Scientist: The target is a MoaD/ThiS family protein from Verrucomicrobiales: MTVTIHYKGQIATEVGSSTEDLKFDEPIYLIGILKALSDKGTEAINDFIFDEKGQPTRSLLVLVNDEQVIDFQKTLISDDCVISLLPPIAGG

The starting nanobody, numbered sequentially like the target, is: EVQLVESGGGLVKPGGSLRLSCAASGFTFAYYSMAWFRQAPGKEREFVSKIRITGRTEYADSVKGRFTISRDNAKNSLYLQMNSLRAEDTAVYYCARKNYYTVDDGFIWGQGTLVTVSS

Here is the predicted structure of the unmutated complex.
Amino acid sequence: MTVTIHYKGQIATEVGSSTEDLKFDEPIYLIGILKALSDKGTEAINDFIFDEKGQPTRSLLVLVNDEQVIDFQKTLISDDCVISLLPPIAGG
Amino acid sequence: EVQLVESGGGLVKPGGSLRLSCAASGFTFAYYSMAWFRQAPGKEREFVSKIRITGRTEYADSVKGRFTISRDNAKNSLYLQMNSLRAEDTAVYYCARKNYYTVDDGFIWGQGTLVTVSS
Repeated sequence: MTVTIHYKGQIATEVGSSTEDLKFDEPIYLIGILKALSDKGTEAINDFIFDEKGQPTRSLLVLVNDEQVIDFQKTLISDDCVISLLPPIAGG
Repeated sequence: EVQLVESGGGLVKPGGSLRLSCAASGFTFAYYSMAWFRQAPGKEREFVSKIRITGRTEYADSVKGRFTISRDNAKNSLYLQMNSLRAEDTAVYYCARKNYYTVDDGFIWGQGTLVTVSS
């Protein structure tokens, strides 16, 4: 199963890429995908995804095939998909 | 079935060296970060070293400069080269695979291999 990550806006700039692929042997919850993405080795992406306690940041917007997902722990990904990560809106 | 089988443990004198191996099966080895942990009698299991999918490594402060983690994705194998061994390195050493499929930050564990560092 291949999950394609699209980094949007400031995230793409900080990571230095607009896309990335992750591969999994079986269906996986969205939270697990975010953990695998952080573990793949870009420290910049970890700071956008997780707070200092290791929990997903409250302002992170995640889209699965262009539909927003809120509950990362209960959203099961069972097939190839595109996940977009959007940064929080920066204050003026 | 995911299996992690450690080998290479044994009795060694202080200052000696050992190389641990972990044979992995039942999953696509290259997709996962891998780690070594150890547990001394009467103590909690503690982190030793991790190697990420990209090959980037991390070490506990107590083993930096003495231990080297490596992986061979073609052989589905994880290694730990342990040099300059000390009595405090005596423990059961566990091969571990990062588990992305649970909500907890967990690992899938091997059975362990005993390393005894003694005069």

All structures and effects here come from computational prediction, not measurement.

The first variant pairs p.Tyr31His with p.Tyr100Val. In CDR1, Tyr31 rests against the target's Lys23, Phe24 and Asp25. In CDR3, Tyr100 lies on the target's helical Lys35, Ala36 and Asp39, hydrogen-bonding to the last. Would binding suffer?

Colleague: Yes, predicted binding suffers badly, and no reliable pose emerges. Smaller side chains may leave both patches poorly covered, though the two effects can't be separated.

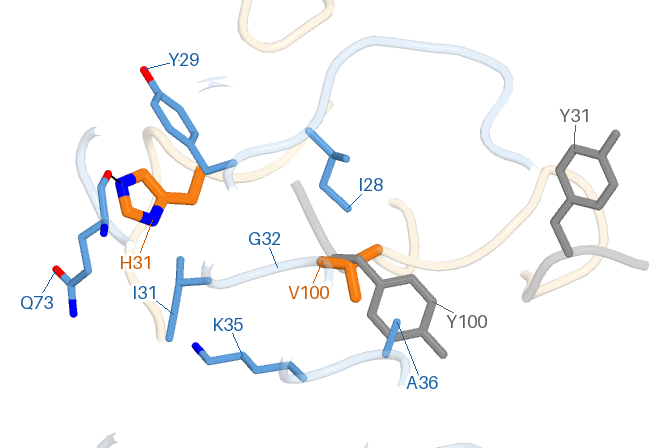
The sites of p.Tyr31His and p.Tyr100Val, with old side chains gray, new ones orange, and target residues, including Lys35 and Ala36, blue. Throughout, dashed lines are the polar contacts of just the one model drawn; the description keeps to bonds found in a majority of the models.

Scientist: In CDR2, Thr54 sits against target Lys40, and Arg56 grazes target Gly41 and Thr42. Is the variant with p.Thr54Trp and p.Arg56Asn a weaker or stronger partner?

Colleague: Weaker, the prediction suggests. Its placement is too uncertain to read contacts from. Tryptophan may be too bulky here, or the arginine may be missed.

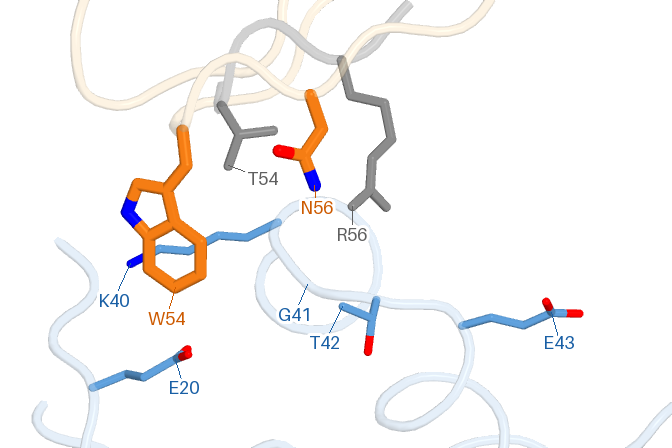
The sites of p.Thr54Trp and p.Arg56Asn, with target Lys40, Gly41 and Thr42.

Scientist: Binder Thr28 hydrogen-bonds to target Asp25 through both backbone and side chain, while Tyr100 bonds to target Asp39. Is binding gained or reduced with p.Thr28Asn plus p.Tyr100Phe?

Colleague: Greatly reduced, as modelled, with no trustworthy pose. Each mutation removes a hydroxyl that serves a target aspartate, so either could be responsible.

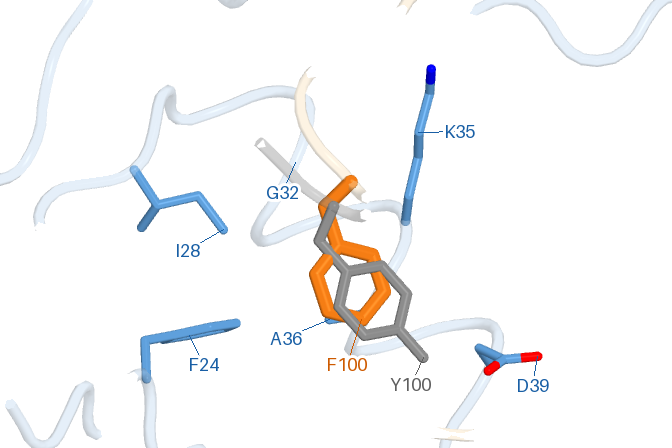
The p.Tyr100Phe mutation laid onto the earlier pose, with target Lys35, Ala36 and Asp39.

Scientist: Binder Ser33 hydrogen-bonds to target Asp39. Tyr101 covers the target's Phe24, Glu26, Pro27 and Ile28 and bonds to its Asp25 backbone. What would you anticipate from p.Ser33Ala with p.Tyr101Phe?

Colleague: Essentially no predicted change. Both hydrogen bonds go, but Ala33 touches Asp39 and Phe101 keeps most of the ring's packing. New links, including a salt bridge from binder Lys98 to Asp39, may compensate. The starting design remains the running best.

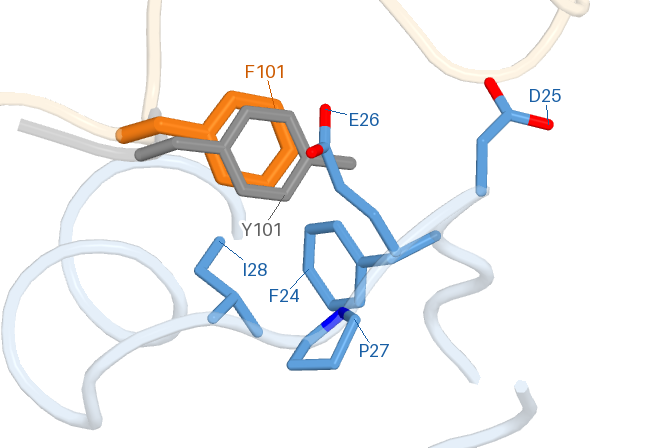
The site of p.Tyr101Phe, with target Phe24 through Ile28.

Scientist: If p.Thr54Ser were made, where the threonine leans on target Lys40, would binding suffer?

Colleague: No, predicted binding actually improves greatly, and this becomes the running best. Ser54 keeps the Lys40 contact and forms a backbone-to-backbone hydrogen bond with target Asp39. Binder Arg52 and Ile53 settle against Asp39 too, although binder Lys50 loses its salt bridge there and Arg52 its bond to that backbone. Removing threonine's branching methyl probably lets CDR2 fit the helix end more closely.

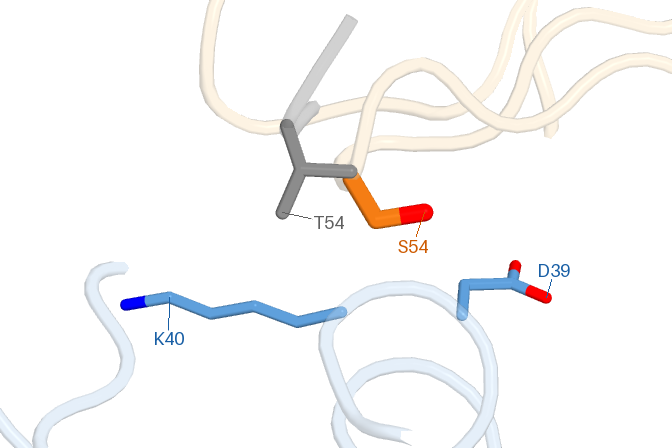
The site of p.Thr54Ser, with target Asp39 and Lys40.

Scientist: On that background, take p.Ser33Ala alone, removing the hydroxyl that bonds to target Asp39. Is this a weaker or stronger partner?

Colleague: Stronger, it appears from the prediction, so Ala33 joins Ser54 in the running best. Its methyl nestles against Asp39, binder Lys50 regains its salt bridge, and Arg52 bonds to the backbone of target Ser38. With other polar partners available to Asp39, a compact fit may matter more here than another hydrogen bond.

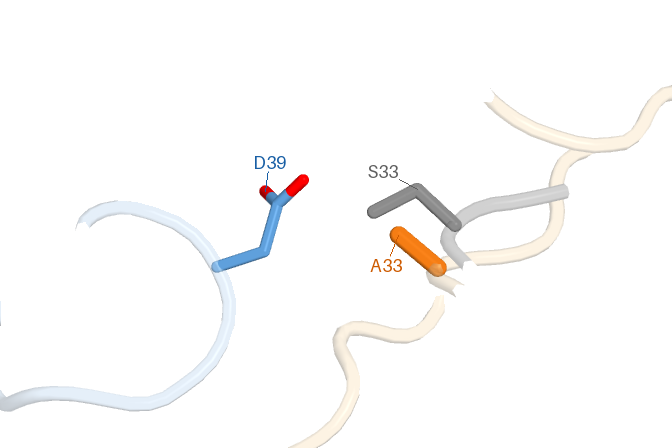
The site of p.Ser33Ala, with target Asp39.

Scientist: Binder Thr28 holds target Asp25 by backbone and side chain. Is binding gained or reduced with p.Thr28His?

Colleague: Neither; computed binding is about unchanged, and the mutation isn't kept. Histidine preserves both kinds of hydrogen bond and adds packing against Asp25, so its ring seems an adequate substitute for the hydroxyl.

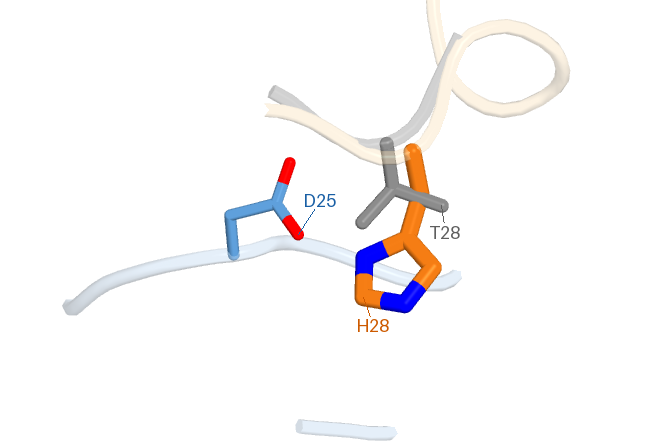
The site of p.Thr28His, with target Asp25.

Scientist: If you tried p.Thr28Ser at that same contact with Asp25, what would you anticipate?

Colleague: A large predicted decline. Ser28 hardly reaches Asp25, and binder Tyr31 slips off target Phe24 and Asp25. Serine retains a hydroxyl, but may lack the bulk with which threonine or histidine keeps this stretch seated.

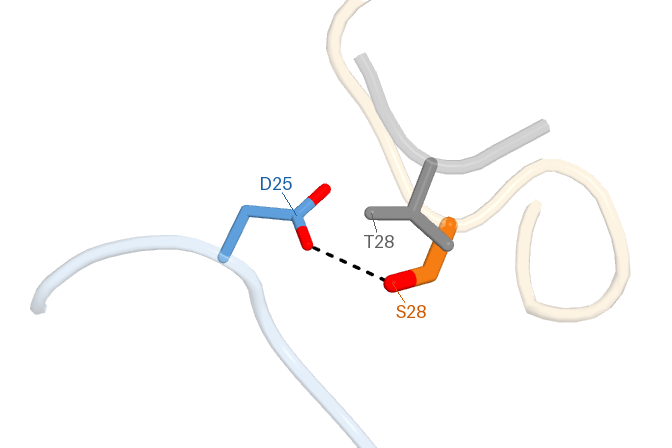
The site of p.Thr28Ser, with target Asp25.

Scientist: Binder Ile53 lies against target Asp39 and Lys40, with a backbone bond to Asp39. Tyr101 contacts target Glu26 and Ile28 and bonds to the Asp25 backbone. Would binding suffer with p.Ile53Asn and p.Tyr101Met?

Colleague: Yes, severely, by the prediction. Asn53 only brushes its neighbours, while Met101 touches target Pro27 and Ile28 without the hydrogen bond. Phenylalanine lacks that bond too and is tolerated in its pairing, so losing the ring or the isoleucine's packing seems the likelier cause.

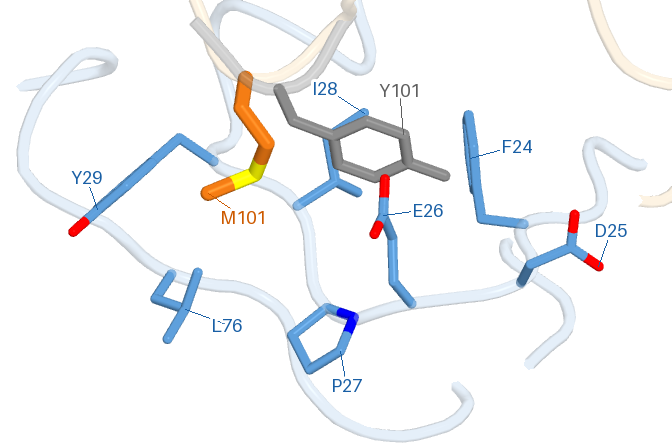
The site of p.Tyr101Met, with target Phe24 through Tyr29.

Scientist: Binder Tyr31 covers target Lys23 through Asp25, whereas Lys98 in CDR3 scarcely meets target Asp39. Do p.Tyr31Asp and p.Lys98Pro make a weaker or stronger partner?

Colleague: Much weaker, as computed. Asp31 finds no stable contact, Pro98 stays marginal, and binder Thr28 and Tyr32 lose their hydrogen bonds to Asp25. Charge repulsion from Asp25 could contribute, as could proline distorting the base of CDR3.

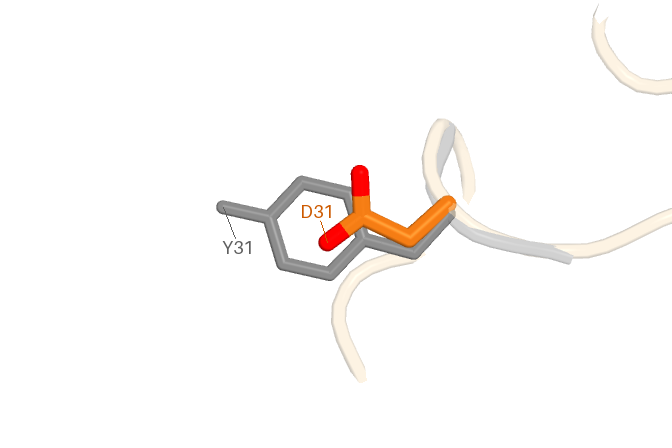
The site of p.Tyr31Asp, with the old binder laid onto the new pose and no target residue close enough to draw.

Scientist: Starting from those same contacts, is binding gained or reduced when p.Tyr31Asp comes with p.Lys98Ile?

Colleague: Neither; the prediction is about level, and the running best stays. Asp31 is again detached, Ile98 is marginal, and the same Asp25 bonds vanish. Binder Arg56 gains a bond to the target's Ser38 backbone, and Val103 meets target Tyr29 and Ile31. This points toward proline in the previous decline, although isoleucine might instead be offsetting a cost of Asp31.

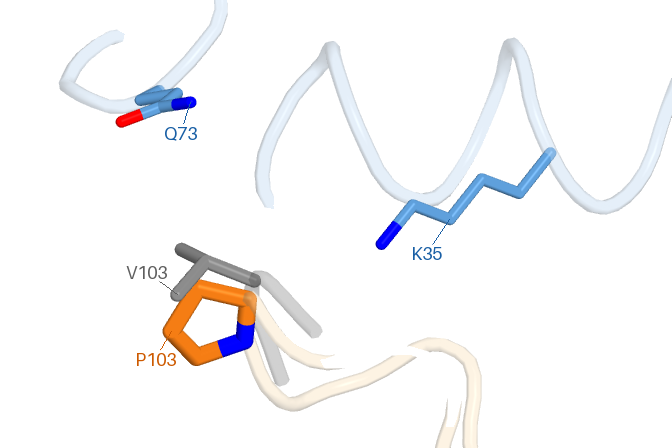
The p.Tyr31Asp mutation, with the old binder overlaid on this variant's pose and no target residue within drawing range.

Scientist: Binder Val103 touches target Gln73, and its backbone bonds to target Lys35. What would you expect from p.Val103Pro?

Colleague: Essentially no change in modelled binding, so it isn't adopted. Pro103 loses Gln73 but keeps the Lys35 bond, presumably through the carbonyl oxygen, which proline also offers.

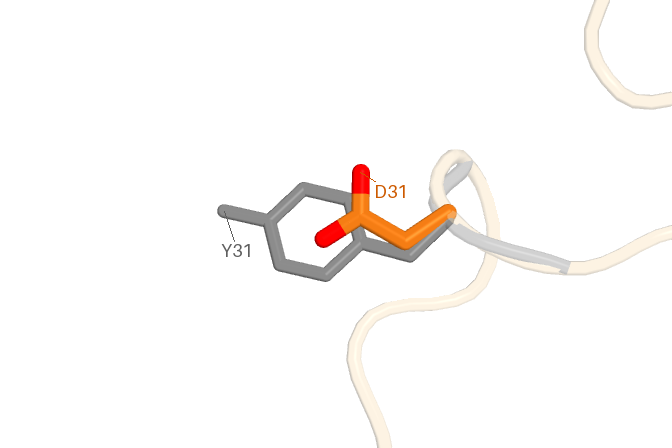
The site of p.Val103Pro, with target Lys35 and Gln73.

Scientist: If p.Ile53Asp replaced the hydrophobic side chain lying on target Asp39 and Lys40, would binding suffer?

Colleague: Yes, a steep drop is predicted. Asp53 still touches Lys40, but its Asp39 contacts disappear, along with binder Ala33's packing and Ser54's backbone bond there. A carboxylate so near Asp39 probably repels it and shifts the loop.

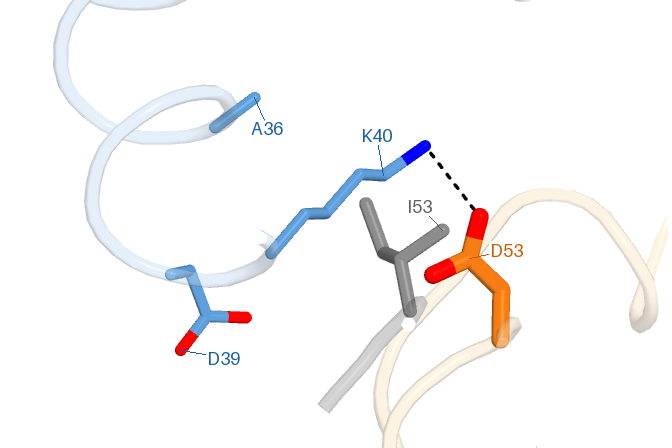
The site of p.Ile53Asp, with target Ala36, Asp39 and Lys40.

Scientist: Binder Tyr31 spans target Lys23 through Asp25, and Tyr32 hydrogen-bonds to Asp25. Is the variant with p.Tyr31Phe and p.Tyr32Phe weaker or stronger?

Colleague: Far weaker, the prediction indicates. Neither ring keeps a lasting contact, and binder Thr28 lets go of Asp25. The hydroxyls may help position CDR1, but the variant with Asp31 and Ile98 tolerates similar losses, so contacts don't fully explain this.

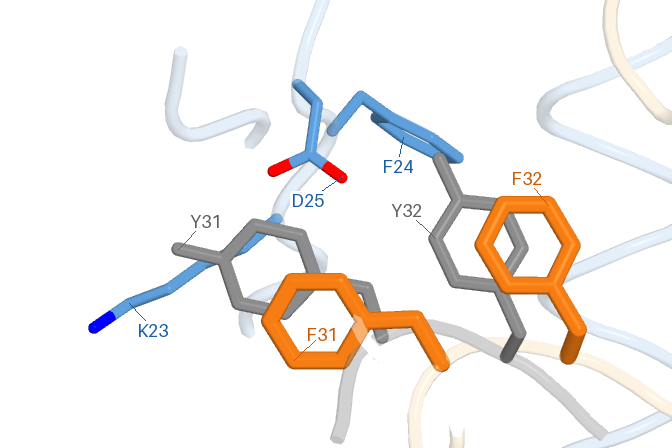
The sites of p.Tyr31Phe and p.Tyr32Phe, with target Lys23, Phe24 and Asp25.

Scientist: Binder Ser54 touches target Lys40 and shares a backbone bond with target Asp39. Is binding gained or reduced with p.Ser54Asp?

Colleague: Neither, as modelled, so serine stays. Asp54 loses the backbone bond but remains against Lys40, and binder Arg52 bonds to the target's Gly41 backbone. Like serine, aspartate is short and unbranched at the beta carbon, and the nearby lysine may accommodate its charge.

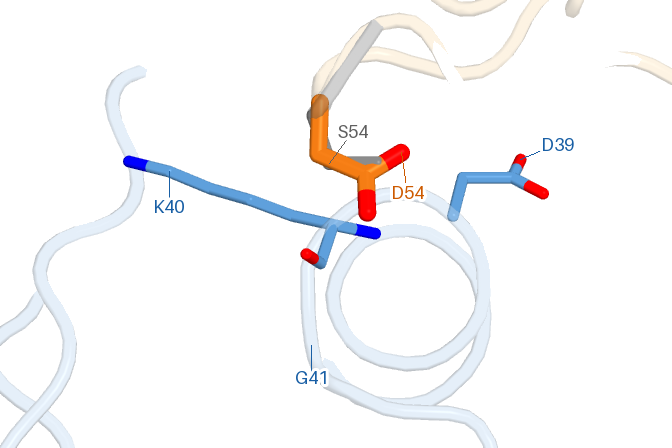
The site of p.Ser54Asp, with target Asp39, Lys40 and Gly41.

Scientist: Binder Ala33 and Arg52 both press on target Asp39, and Arg52 bonds to the target's Ser38 backbone. What would you anticipate from p.Ala33Asn with p.Arg52Lys?

Colleague: A sharp decline in computed binding. Asn33 touches and hydrogen-bonds to Asp39, but Lys52 scarcely reaches it, and binder Asp104 loses its backbone bond to target Lys35. Asparagine may crowd the site, or lysine may fail to replace arginine's broad hydrogen-bonding group.

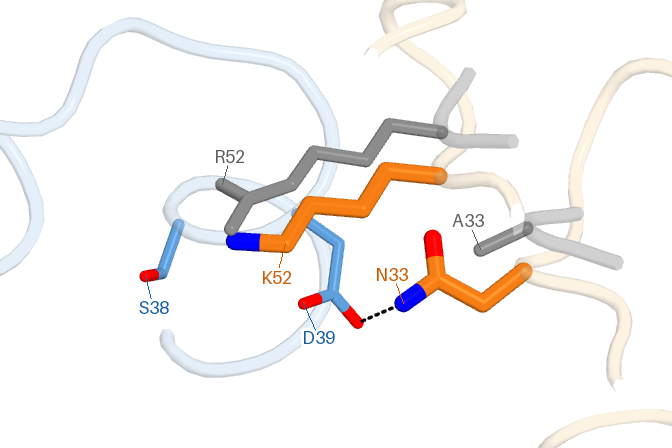
The sites of p.Ala33Asn and p.Arg52Lys, with target Ser38 and Asp39.

Scientist: If only that arginine beside Ser38 and Asp39 changed, through p.Arg52Ser, would binding suffer?

Colleague: Yes, it is predicted to weaken. Ser52 only skims target Asp39 and Lys40, and binder Ile53 and Ser54 lose their backbone bonds to Asp39. The long arginine seems to hold its neighbours against the target.

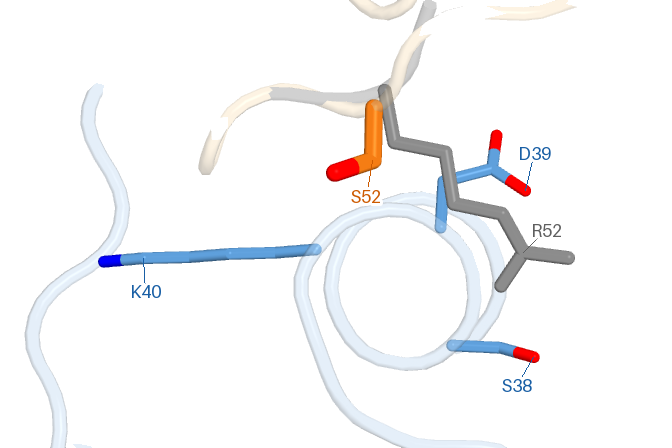
The site of p.Arg52Ser, with target Ser38, Asp39 and Lys40.

Scientist: Binder Lys50 forms a salt bridge with target Asp39. Is the p.Lys50Arg variant a weaker or stronger partner?

Colleague: Apparently neither, in the prediction, and lysine stays. Arg50 makes no persistent contact, suggesting that this bridge is dispensable while other residues surround Asp39.

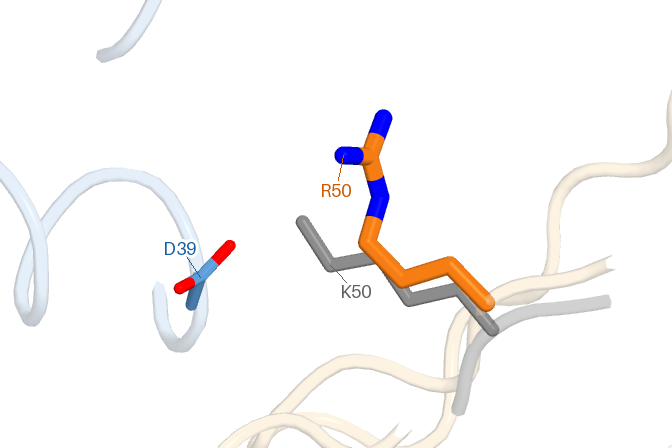
The site of p.Lys50Arg, with target Asp39.

Scientist: Binder Thr28 bonds to target Asp25, while Ala30 has no settled target contact. Is binding gained or reduced with p.Thr28His plus p.Ala30Ser?

Colleague: Gained, by the prediction, making this the running best. His28 keeps the hydrogen bonds and rests against Asp25, as does binder Tyr32, while Tyr101 meets target Phe24. Ser30 stays off the target. Histidine alone gives these contacts without a gain, so they don't explain the improvement. Serine may influence the loop's shape, by itself or together with histidine.

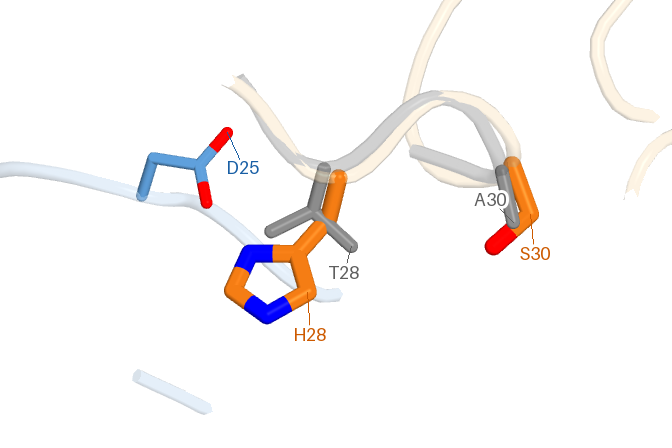
The sites of p.Thr28His and p.Ala30Ser, with target Asp25.

Scientist: Which design ranks best overall?

Colleague: The one carrying p.Thr28His, p.Ala30Ser, p.Ser33Ala and p.Thr54Ser. It is predicted to bind far better than the start, with a confidently modelled interface: EVQLVESGGGLVKPGGSLRLSCAASGFHFSYYAMAWFRQAPGKEREFVSKIRISGRTEYADSVKGRFTISRDNAKNSLYLQMNSLRAEDTAVYYCARKNYYTVDDGFIWGQGTLVTVSS

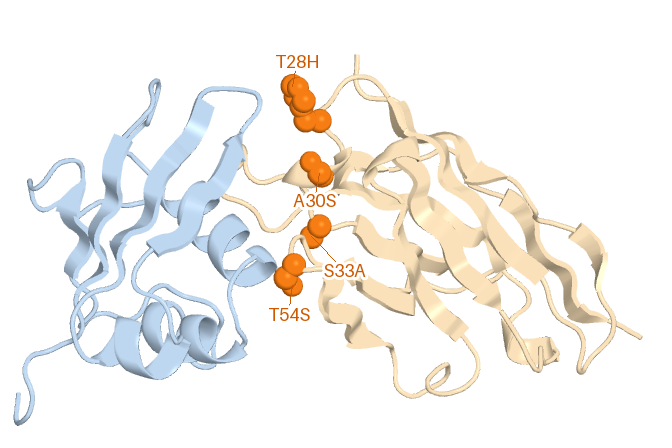
The final complex, with the target pale blue, the binder pale orange and side chains that differ from the start as orange spheres.

Scientist: What does this target want from a binder?

Colleague: The predictions favor a close fit around its Asp39 and Lys40. On the binder, that means small Ala33, long Arg52, hydrophobic Ile53 and a short residue without beta branching at 54. In CDR3, Tyr100 covers the target helix, while Asp105 and the backbones of 103 and 104 engage target Lys35.

Around target Asp25, they favor histidine or threonine at binder position 28, best as His28 with Ser30, alongside Tyr31, Tyr32 and an aromatic ring at 101. The evidence for all the tyrosines comes from paired mutations, and Tyr31 is replaceable in one pairing.

Binder positions 50 and 103 tolerate the substitutions tried. The predictions argue against serine at 28 or 52 and negative charge at 53, and more tentatively against proline at 98, great bulk at 54, replacing Tyr100, or removing the hydroxyls at 31 and 32 together.